# A helical minibinder against a Blautia PadR family regulator

The starting design is a 92-residue helical minibinder set against a PadR family transcriptional regulator from Blautia.

Target sequence: MGEKTLRLDIISMIILKLLSGKEAYAYEIMQEMDQTFNGLLTIQRGTIYPALYRMEEEGLITGQKRLTGKRMERVYYHIEPKGYEELEKLSKKCLELTETLQFFLKQDQGFTSDMRNVK

Starting design: SLNDFNKKYAPAIPILIAILLQLIQLAKKKGYKDLADELKDLLEKFVRAVAEGNEKDVKRYAKIINELFEDQEKNDDDDEALRAIYRRLQQQ

A model of the two together, with the target as the first chain:
């Protein structure tokens, strides 16, 4: 019970969310991150590829070779049913963590709702 | 405008905050009290910059958070990750 890991797998959550919308190969995943986050959150190539291997080993995603154009082979990843389940768990944990922040920041001395309502 | 700022960065800001929060919790769990305090200070600065719509500061702090996250992802061992993170913060 008190030995639950506190480490949130942010990389898996982001990749699963992006793949829940469409299949993509690694470069497209990185491009979609840049477009979605407007460059504010960045994830390096050296982090993405190991994460994709790990997630495939865990059965969350599956890579499939596909031709792009006539002469390019790329590995397209798609999310599996287990991946949707994991995405739901990770999203809930992330939300709970940010709700804890809001409670913590509002409990800081001098920043209660009563102070904001002092007219 | 603050509304345009929120629309642009809304997807990233909660994730960046979550990264810091889990690092703070990990640092506390592993006994890295000074690091936990430094991470809390960074979180407070980032949240303030977001609340003020200060795009320059939001980008500056986000860059640091991205680097800390990279340090964590490169190291499977939590103590090694936290030591790399602490070293990086000392160089800021």
């Amino acid at each position: 019970m008190g030995e639950k890991t506190l480490r949130l797998d942010i990389i898996s959550m982001i990749i699963l969310k992006l793949l829940s919308g469409k299949e993509a190969y690694a470069y497209e995943i990185m491009q979609e991150m840049d477009q979605t986050f407007n460059g504010l959150l960045t994830i390096q190539r050296g982090t993405i590829y190991p994460a994709l291997y790990r997630m495939e080993e865990e059965g969350l995603i599956t890579g499939q070779k596909r031709l792009t154009g006539k002469r390019m082979e790329r590995v397209y990843y798609h999310i599996e049913p287990k991946g949707y389940e994991e995405l739901e768990k990770l999203s809930k944990k992330c939300l709970e963590l940010t709700e804890t922040l809001q409670f913590f920041l509002k409990q800081d001395q001098g920043f209660t709702s009563d102070m904001r309502n002092v007219k | 405008s603050l509304n345009d700022f929120n629309k642009k960065y809304a997807p990233a800001i909660p994730i960046l905050i979550a990264i810091l929060l889990q690092l703070i919790q990990l640092a506390k769990k592993k006994g890295y009290k000074d690091l936990a305090d430094e991470l809390k200070d960074l979180l407070e600065k980032f949240v303030r910059a977001v609340a003020e719509g200060n795009e320059k500061d939001v980008k500056r702090y986000a860059k640091i958070i991205n680097e800390l996250f990279e340090d964590q992802e490169k190291n499977d061992d939590d103590d090694e990750a936290l030591r790399a993170i602490y070293r990086r913060l000392q160089q800021q």

All structures here are computed models, and the binding outcomes are predictions drawn from them rather than measurements.

The binder's first helix lies across a hydrophobic surface. A12, I15 and L16 cover target F37, L40 and L41, while I17 and L21 reach target L101. From the third helix, N66 hydrogen-bonds to the backbone of target L40 and T42, F69 rests on target I10 and I11, and E70 bonds to target T47. Each candidate below modifies the running best, initially this design.

## L16E and L21R

Binder L16 touches target L40 and L41, and L21 touches target L97 and L101. As a variant of the running best, L16E with L21R is predicted to be a far weaker binder. No reliable complex emerges. Both swaps put charge against leucines, which probably cannot repay the cost of stripping away its water.

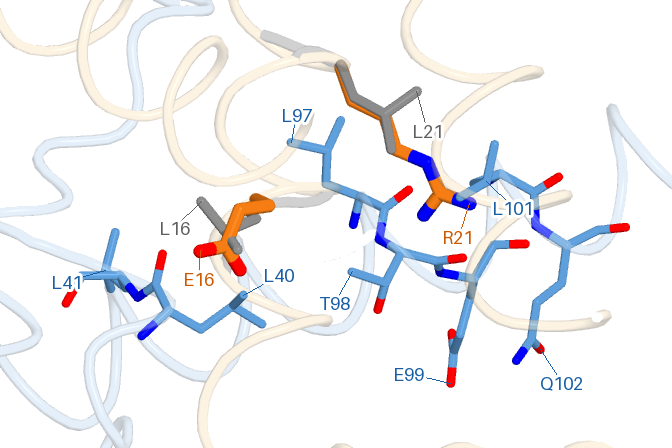
L16E and L21R, laid onto the earlier design's pose near target L40, L41, L97 and L101, with old side chains gray, new ones orange and target residues blue. In every panel, a dashed line is a polar contact in that particular model; the text counts only contacts that most of the models share.

## K8R and F69R

Binder K8 meets target N38, partly through a backbone hydrogen bond, and F69 covers target I10 and I11. The K8R/F69R variant is expected to lose much of its affinity, and its placement is uncertain. F69R is the likelier cause, since it puts a charge on two isoleucines while K8R is conservative.

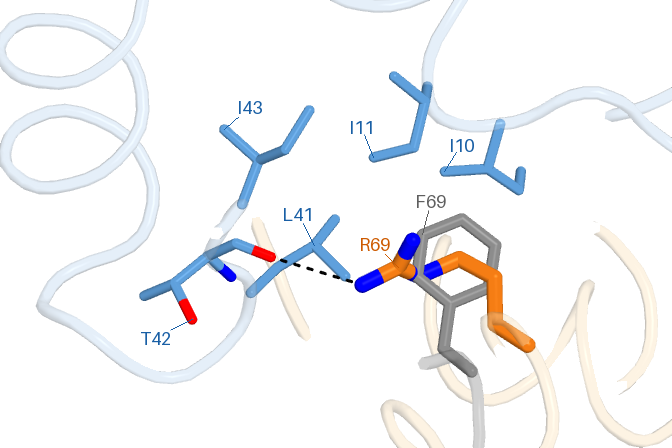
F69R beside target I10, I11 and L41.

## V47G and E70N

Binder V47 touches target L105, while E70 lies against target Q44 and bonds to T47. Together, V47G and E70N appear to impair predicted binding. N70 keeps those partners and adds backbone bonds, but G47 gives up target L105. The pose shifts, and binder L16 and V58 leave target L40. Extra hydrogen bonds seemingly cannot offset the lost packing, and glycine may also loosen the helix.

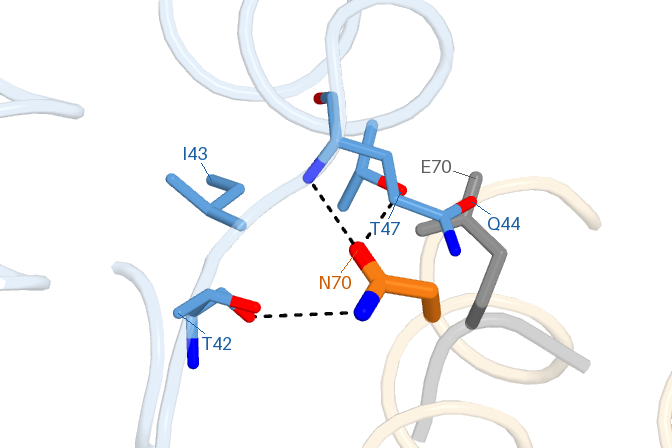
E70N with target T42, Q44 and T47.

## A18L and A51Q

Binder A18 only grazes target L8, I10, C94 and L97, and A51 has no lasting partner. With A18L and A51Q, the binder is predicted to bind more strongly, and it becomes the running best. L18 settles on target L97, which binder L21 releases, while Q51 finds no regular contact. Leucine plausibly fills a hydrophobic space that alanine left open, though the swaps are not tested separately.

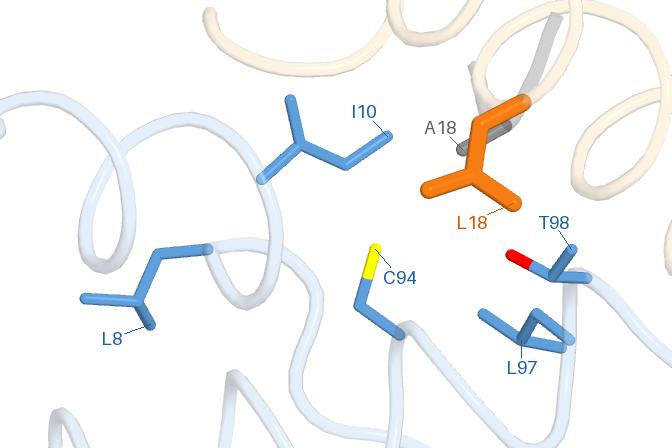
A18L among target L8, I10, C94 and L97.

## L16Y and A81R

Binder L16 rests on target L40, and A81 makes no persistent contact. The L16Y/A81R candidate is modelled as a much weaker binder than the running best. Y16 bonds to the backbone of target L40 and L41, but binder V58 and N66 lose contacts with that L40. The ring may crowd this loop, and R81 may be repelled by nearby target R7.

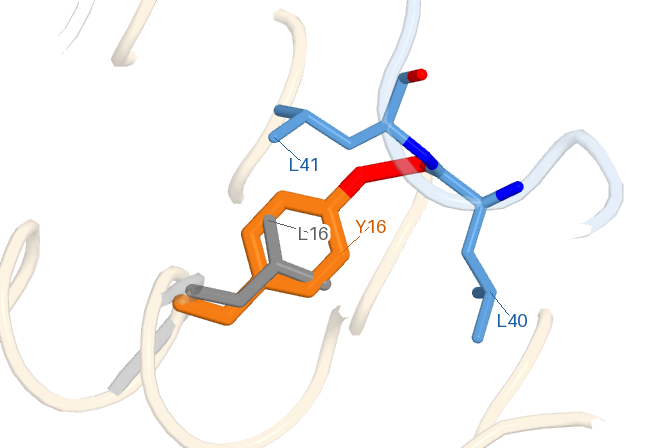
L16Y against target L40 and L41.

## E70D and D78E

Binder E70 bonds to target T47 and the backbone of Q44, and D78 forms a salt bridge with target R7. The E70D/D78E variant is predicted to gain affinity, and both swaps are carried forward. D70 bonds to target Q44 and T47, binder K74 now touches target G46, and E78 loses the salt bridge. The shorter acid at position 70 may let the helix sit closer, and the bridge seems dispensable.

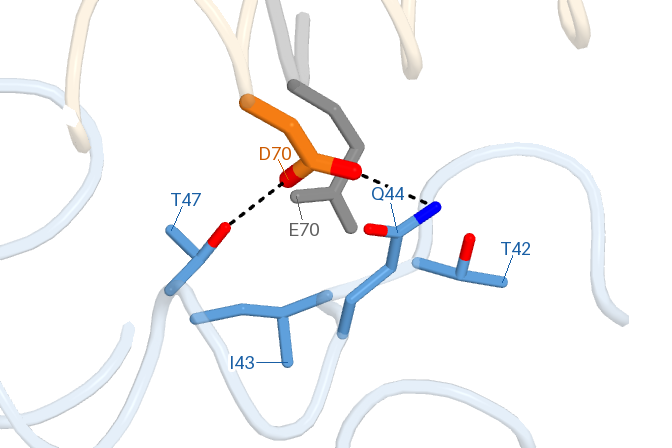
E70D beside target Q44 and T47.

## Q25W and L26Y

Binder Q25 brushes target T5 and R7, and L26 has no regular partner. In the model, Q25W with L26Y appears to weaken binding. W25 reaches target M1 and E3, and Y26 skims target R7. This chain end is probably too mobile and polar to reward large rings.

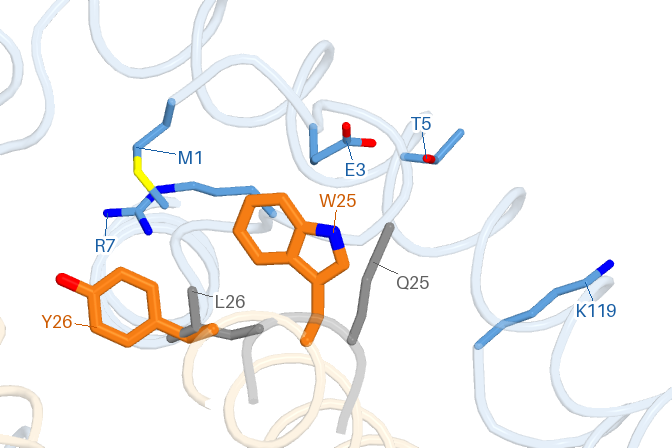
Q25W and L26Y near target M1, E3, T5 and R7.

## I15A and K29M

Binder I15 sits against target F37 and L41, while K29 scarcely reaches target T5. With I15A and K29M, the binder is computed to bind far more weakly. M29 picks up target L6, but A15 only grazes target I10 and L41. Shortening the isoleucine likely leaves a hollow in the hydrophobic core of the interface.

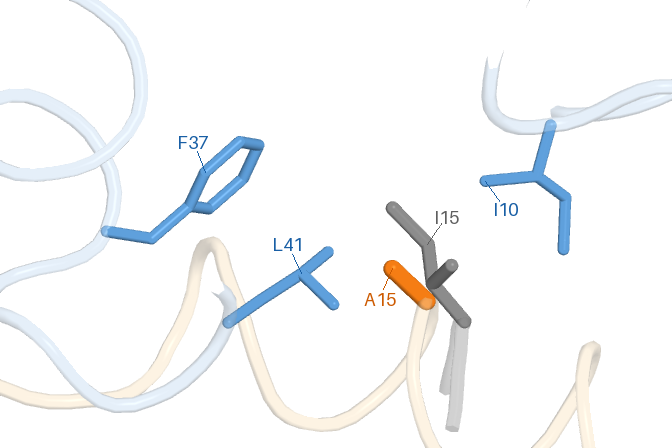
I15A facing target I10, F37 and L41.

## I15K and E44D

Binder I15 again starts on target F37 and L41, and E44 lacks a stable contact. The I15K/E44D candidate is predicted to be a far weaker binder, with no dependable docking arrangement. Lysine would bury a charge among nonpolar groups. Together with the alanine result, this suggests that position 15 needs hydrophobic bulk, although both candidates carry a second swap.

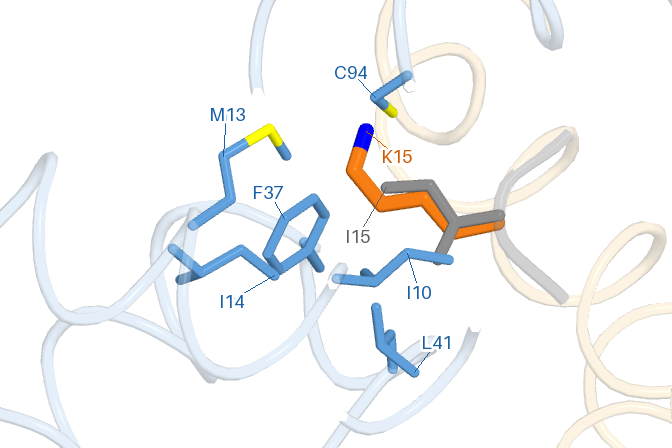
I15K among target I10, I14, F37 and L41.

## E44K and K74R

Binder E44 has no consistent partner, while K74 bonds to target Q44 and touches G46. The E44K/K74R variant is expected to keep roughly the affinity of the running best, which stays unchanged. K44 meets target R116, R74 lies on target G46 and T47, and binder D70 loses its bond to target Q44. These small gains and losses may cancel.

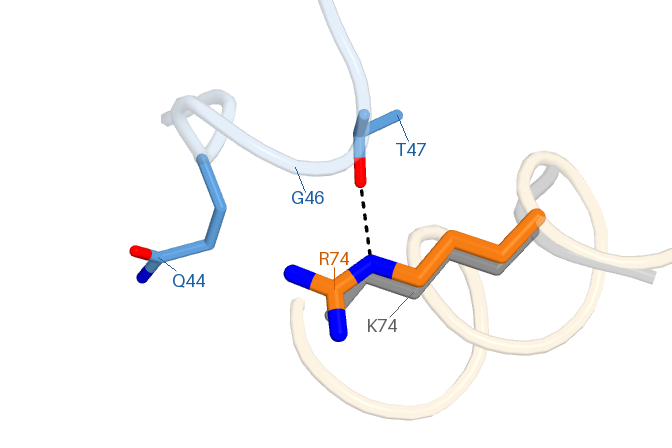
K74R near target Q44, G46 and T47.

## K8E and K74R

Binder K8 lies against target N38 and bonds to it through the backbone, and K74 contacts target Q44 and G46. K8E with K74R appears to impair modelled binding. R74 bonds to target Q44 and T47, while E8 keeps its backbone bond but no longer rests against target N38. Since the previous candidate tolerated K74R, suspicion falls on K8E.

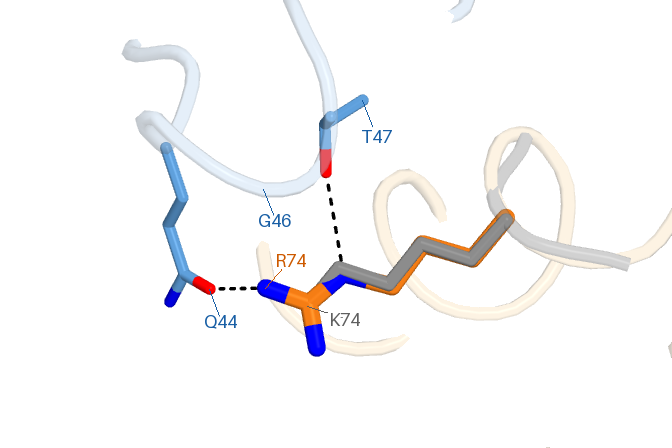
K74R with target Q44, G46 and T47.

## L16F and V47I

Binder L16 touches target L40 and L41, and V47 lightly meets target L105. With L16F and V47I, predicted binding is much weaker. F16 keeps both leucines, and I47 contacts target L105 and F111. However, binder Y9 lets go of target N38 and V58 of target L40, just as with L16Y. The repetition suggests that a ring at position 16 displaces its neighbours.

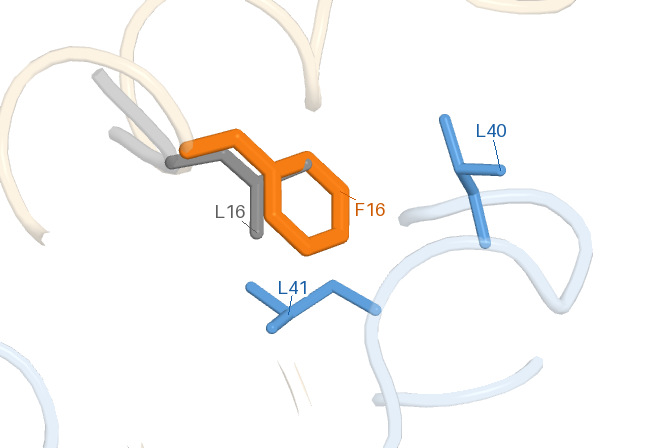
L16F against target L40 and L41.

## E44D and N66A

Binder E44 makes no lasting contact, whereas N66 bonds to the backbone of target L40 and T42 and touches L41. The E44D/N66A candidate is computed to be a far weaker binder. D44 reaches target T112, and A66 retains target L41 but cannot make the side-chain hydrogen bonds. Losing that anchor on the loop is the likely cause, though E44D may contribute.

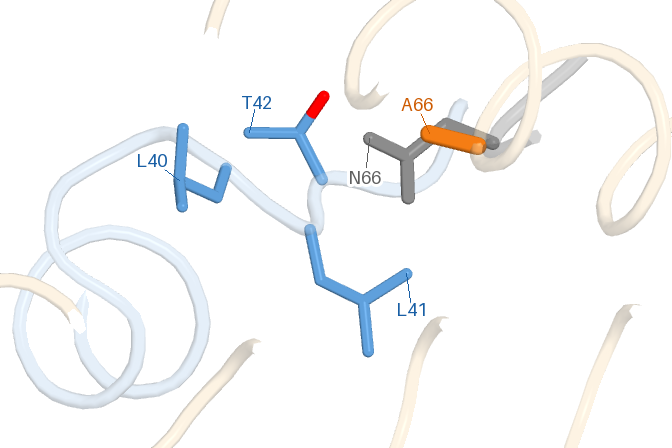
N66A beside target L40, L41 and T42.

## E73I and K74R

Binder E73 touches target I11 and T47 and pairs with target R54, but also lies near the like charge of target D9. Binder K74 contacts target Q44 and G46. The E73I/K74R variant is predicted to gain affinity and becomes the running best. I73 nestles against target I11, T47 and A51, R74 bonds to target T47, and binder D76 takes over the salt bridge to R54. Given the earlier K74R results, isoleucine probably drives the gain, suiting a largely nonpolar patch and removing a repulsion.

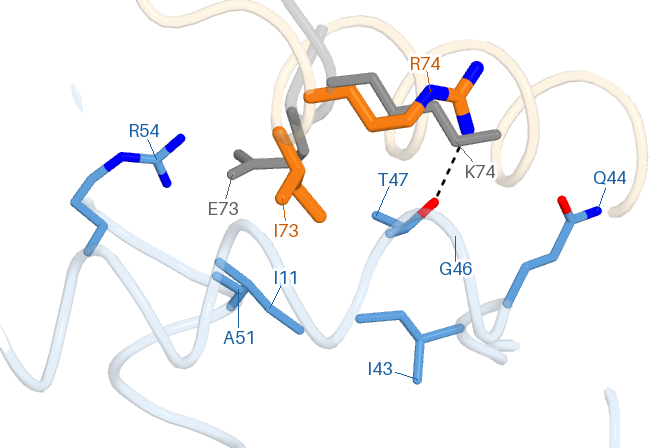
E73I and K74R with target I11, T47, A51 and R54.

## K29M and N66Y

Binder K29 has no steady partner, and N66 holds the backbone of target L40 and T42. K29M with N66Y appears to impair predicted binding severely, leaving no credible complex. Tyrosine is probably too large to reproduce asparagine's close bonds. K29M also featured in an earlier large loss, so it cannot be cleared.

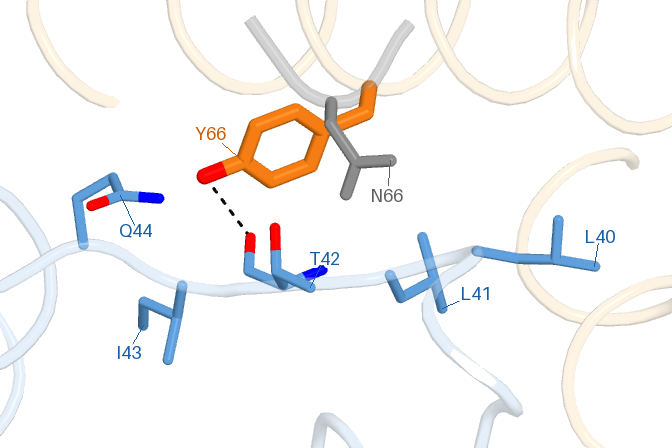
N66Y near target L40, L41 and T42.

## K29H and V58M

Binder K29 sits clear of the target, and V58 touches target L40. With K29H and V58M, the binder is expected to bind about as strongly as the running best, and neither swap is kept. H29 stays unengaged and M58 still meets target L40, so the interface seems little changed.

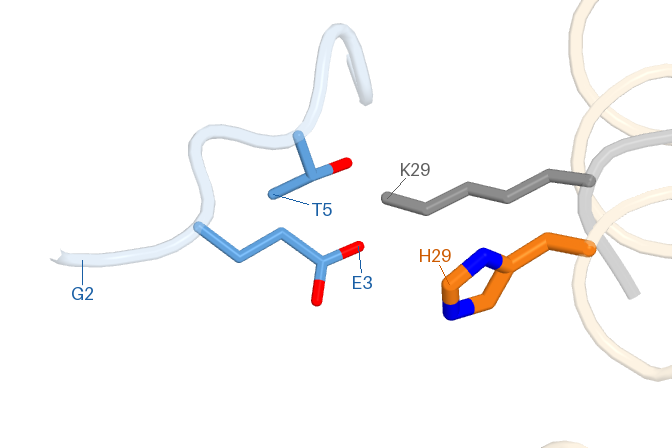
K29H near target G2, E3 and T5.

## The final design

The best design overall carries A18L, A51Q, E70D, D78E, E73I and K74R. It is predicted to bind far better than the start, with a confidently modelled interface in which Q51 also bonds to the backbone of target L105.

Final design: SLNDFNKKYAPAIPILILILLQLIQLAKKKGYKDLADELKDLLEKFVRAVQEGNEKDVKRYAKIINELFDDQIRNDDEDEALRAIYRRLQQQ

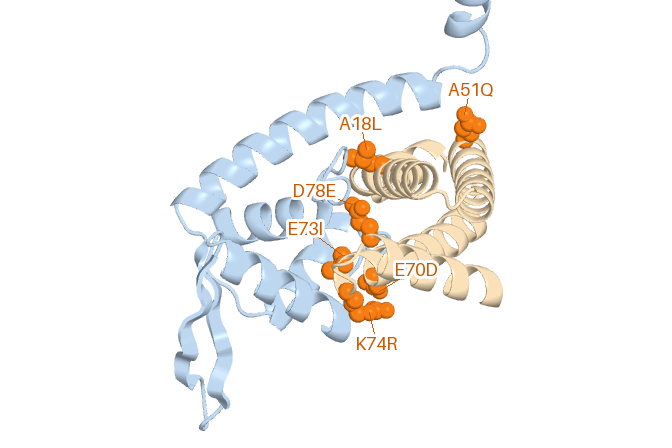
The final complex, with the target pale blue, the binder pale orange and the side chains that differ from the start as orange spheres.

## What this target wants

Because the swaps come in pairs, the preferences of individual positions are inferences. The predictions favor aliphatic side chains along the binder's first helix: I15 on target F37 and L41, L16 on target L40, and L18 and L21 on the surface formed by target L97 and L101. On the third helix, they favor hydrophobic F69 and I73 over target I10, I11 and A51. Polar groups fit where they have close partners, with N66 on the backbone of target L40 and T42, and D70 on target T47.

The predictions argue against charges at binder positions 15, 16, 21 and 69, truncation at 15 or 47, and rings at 16, 25 or 26. They also disfavor an acid at position 8 and replacing N66 with alanine or tyrosine.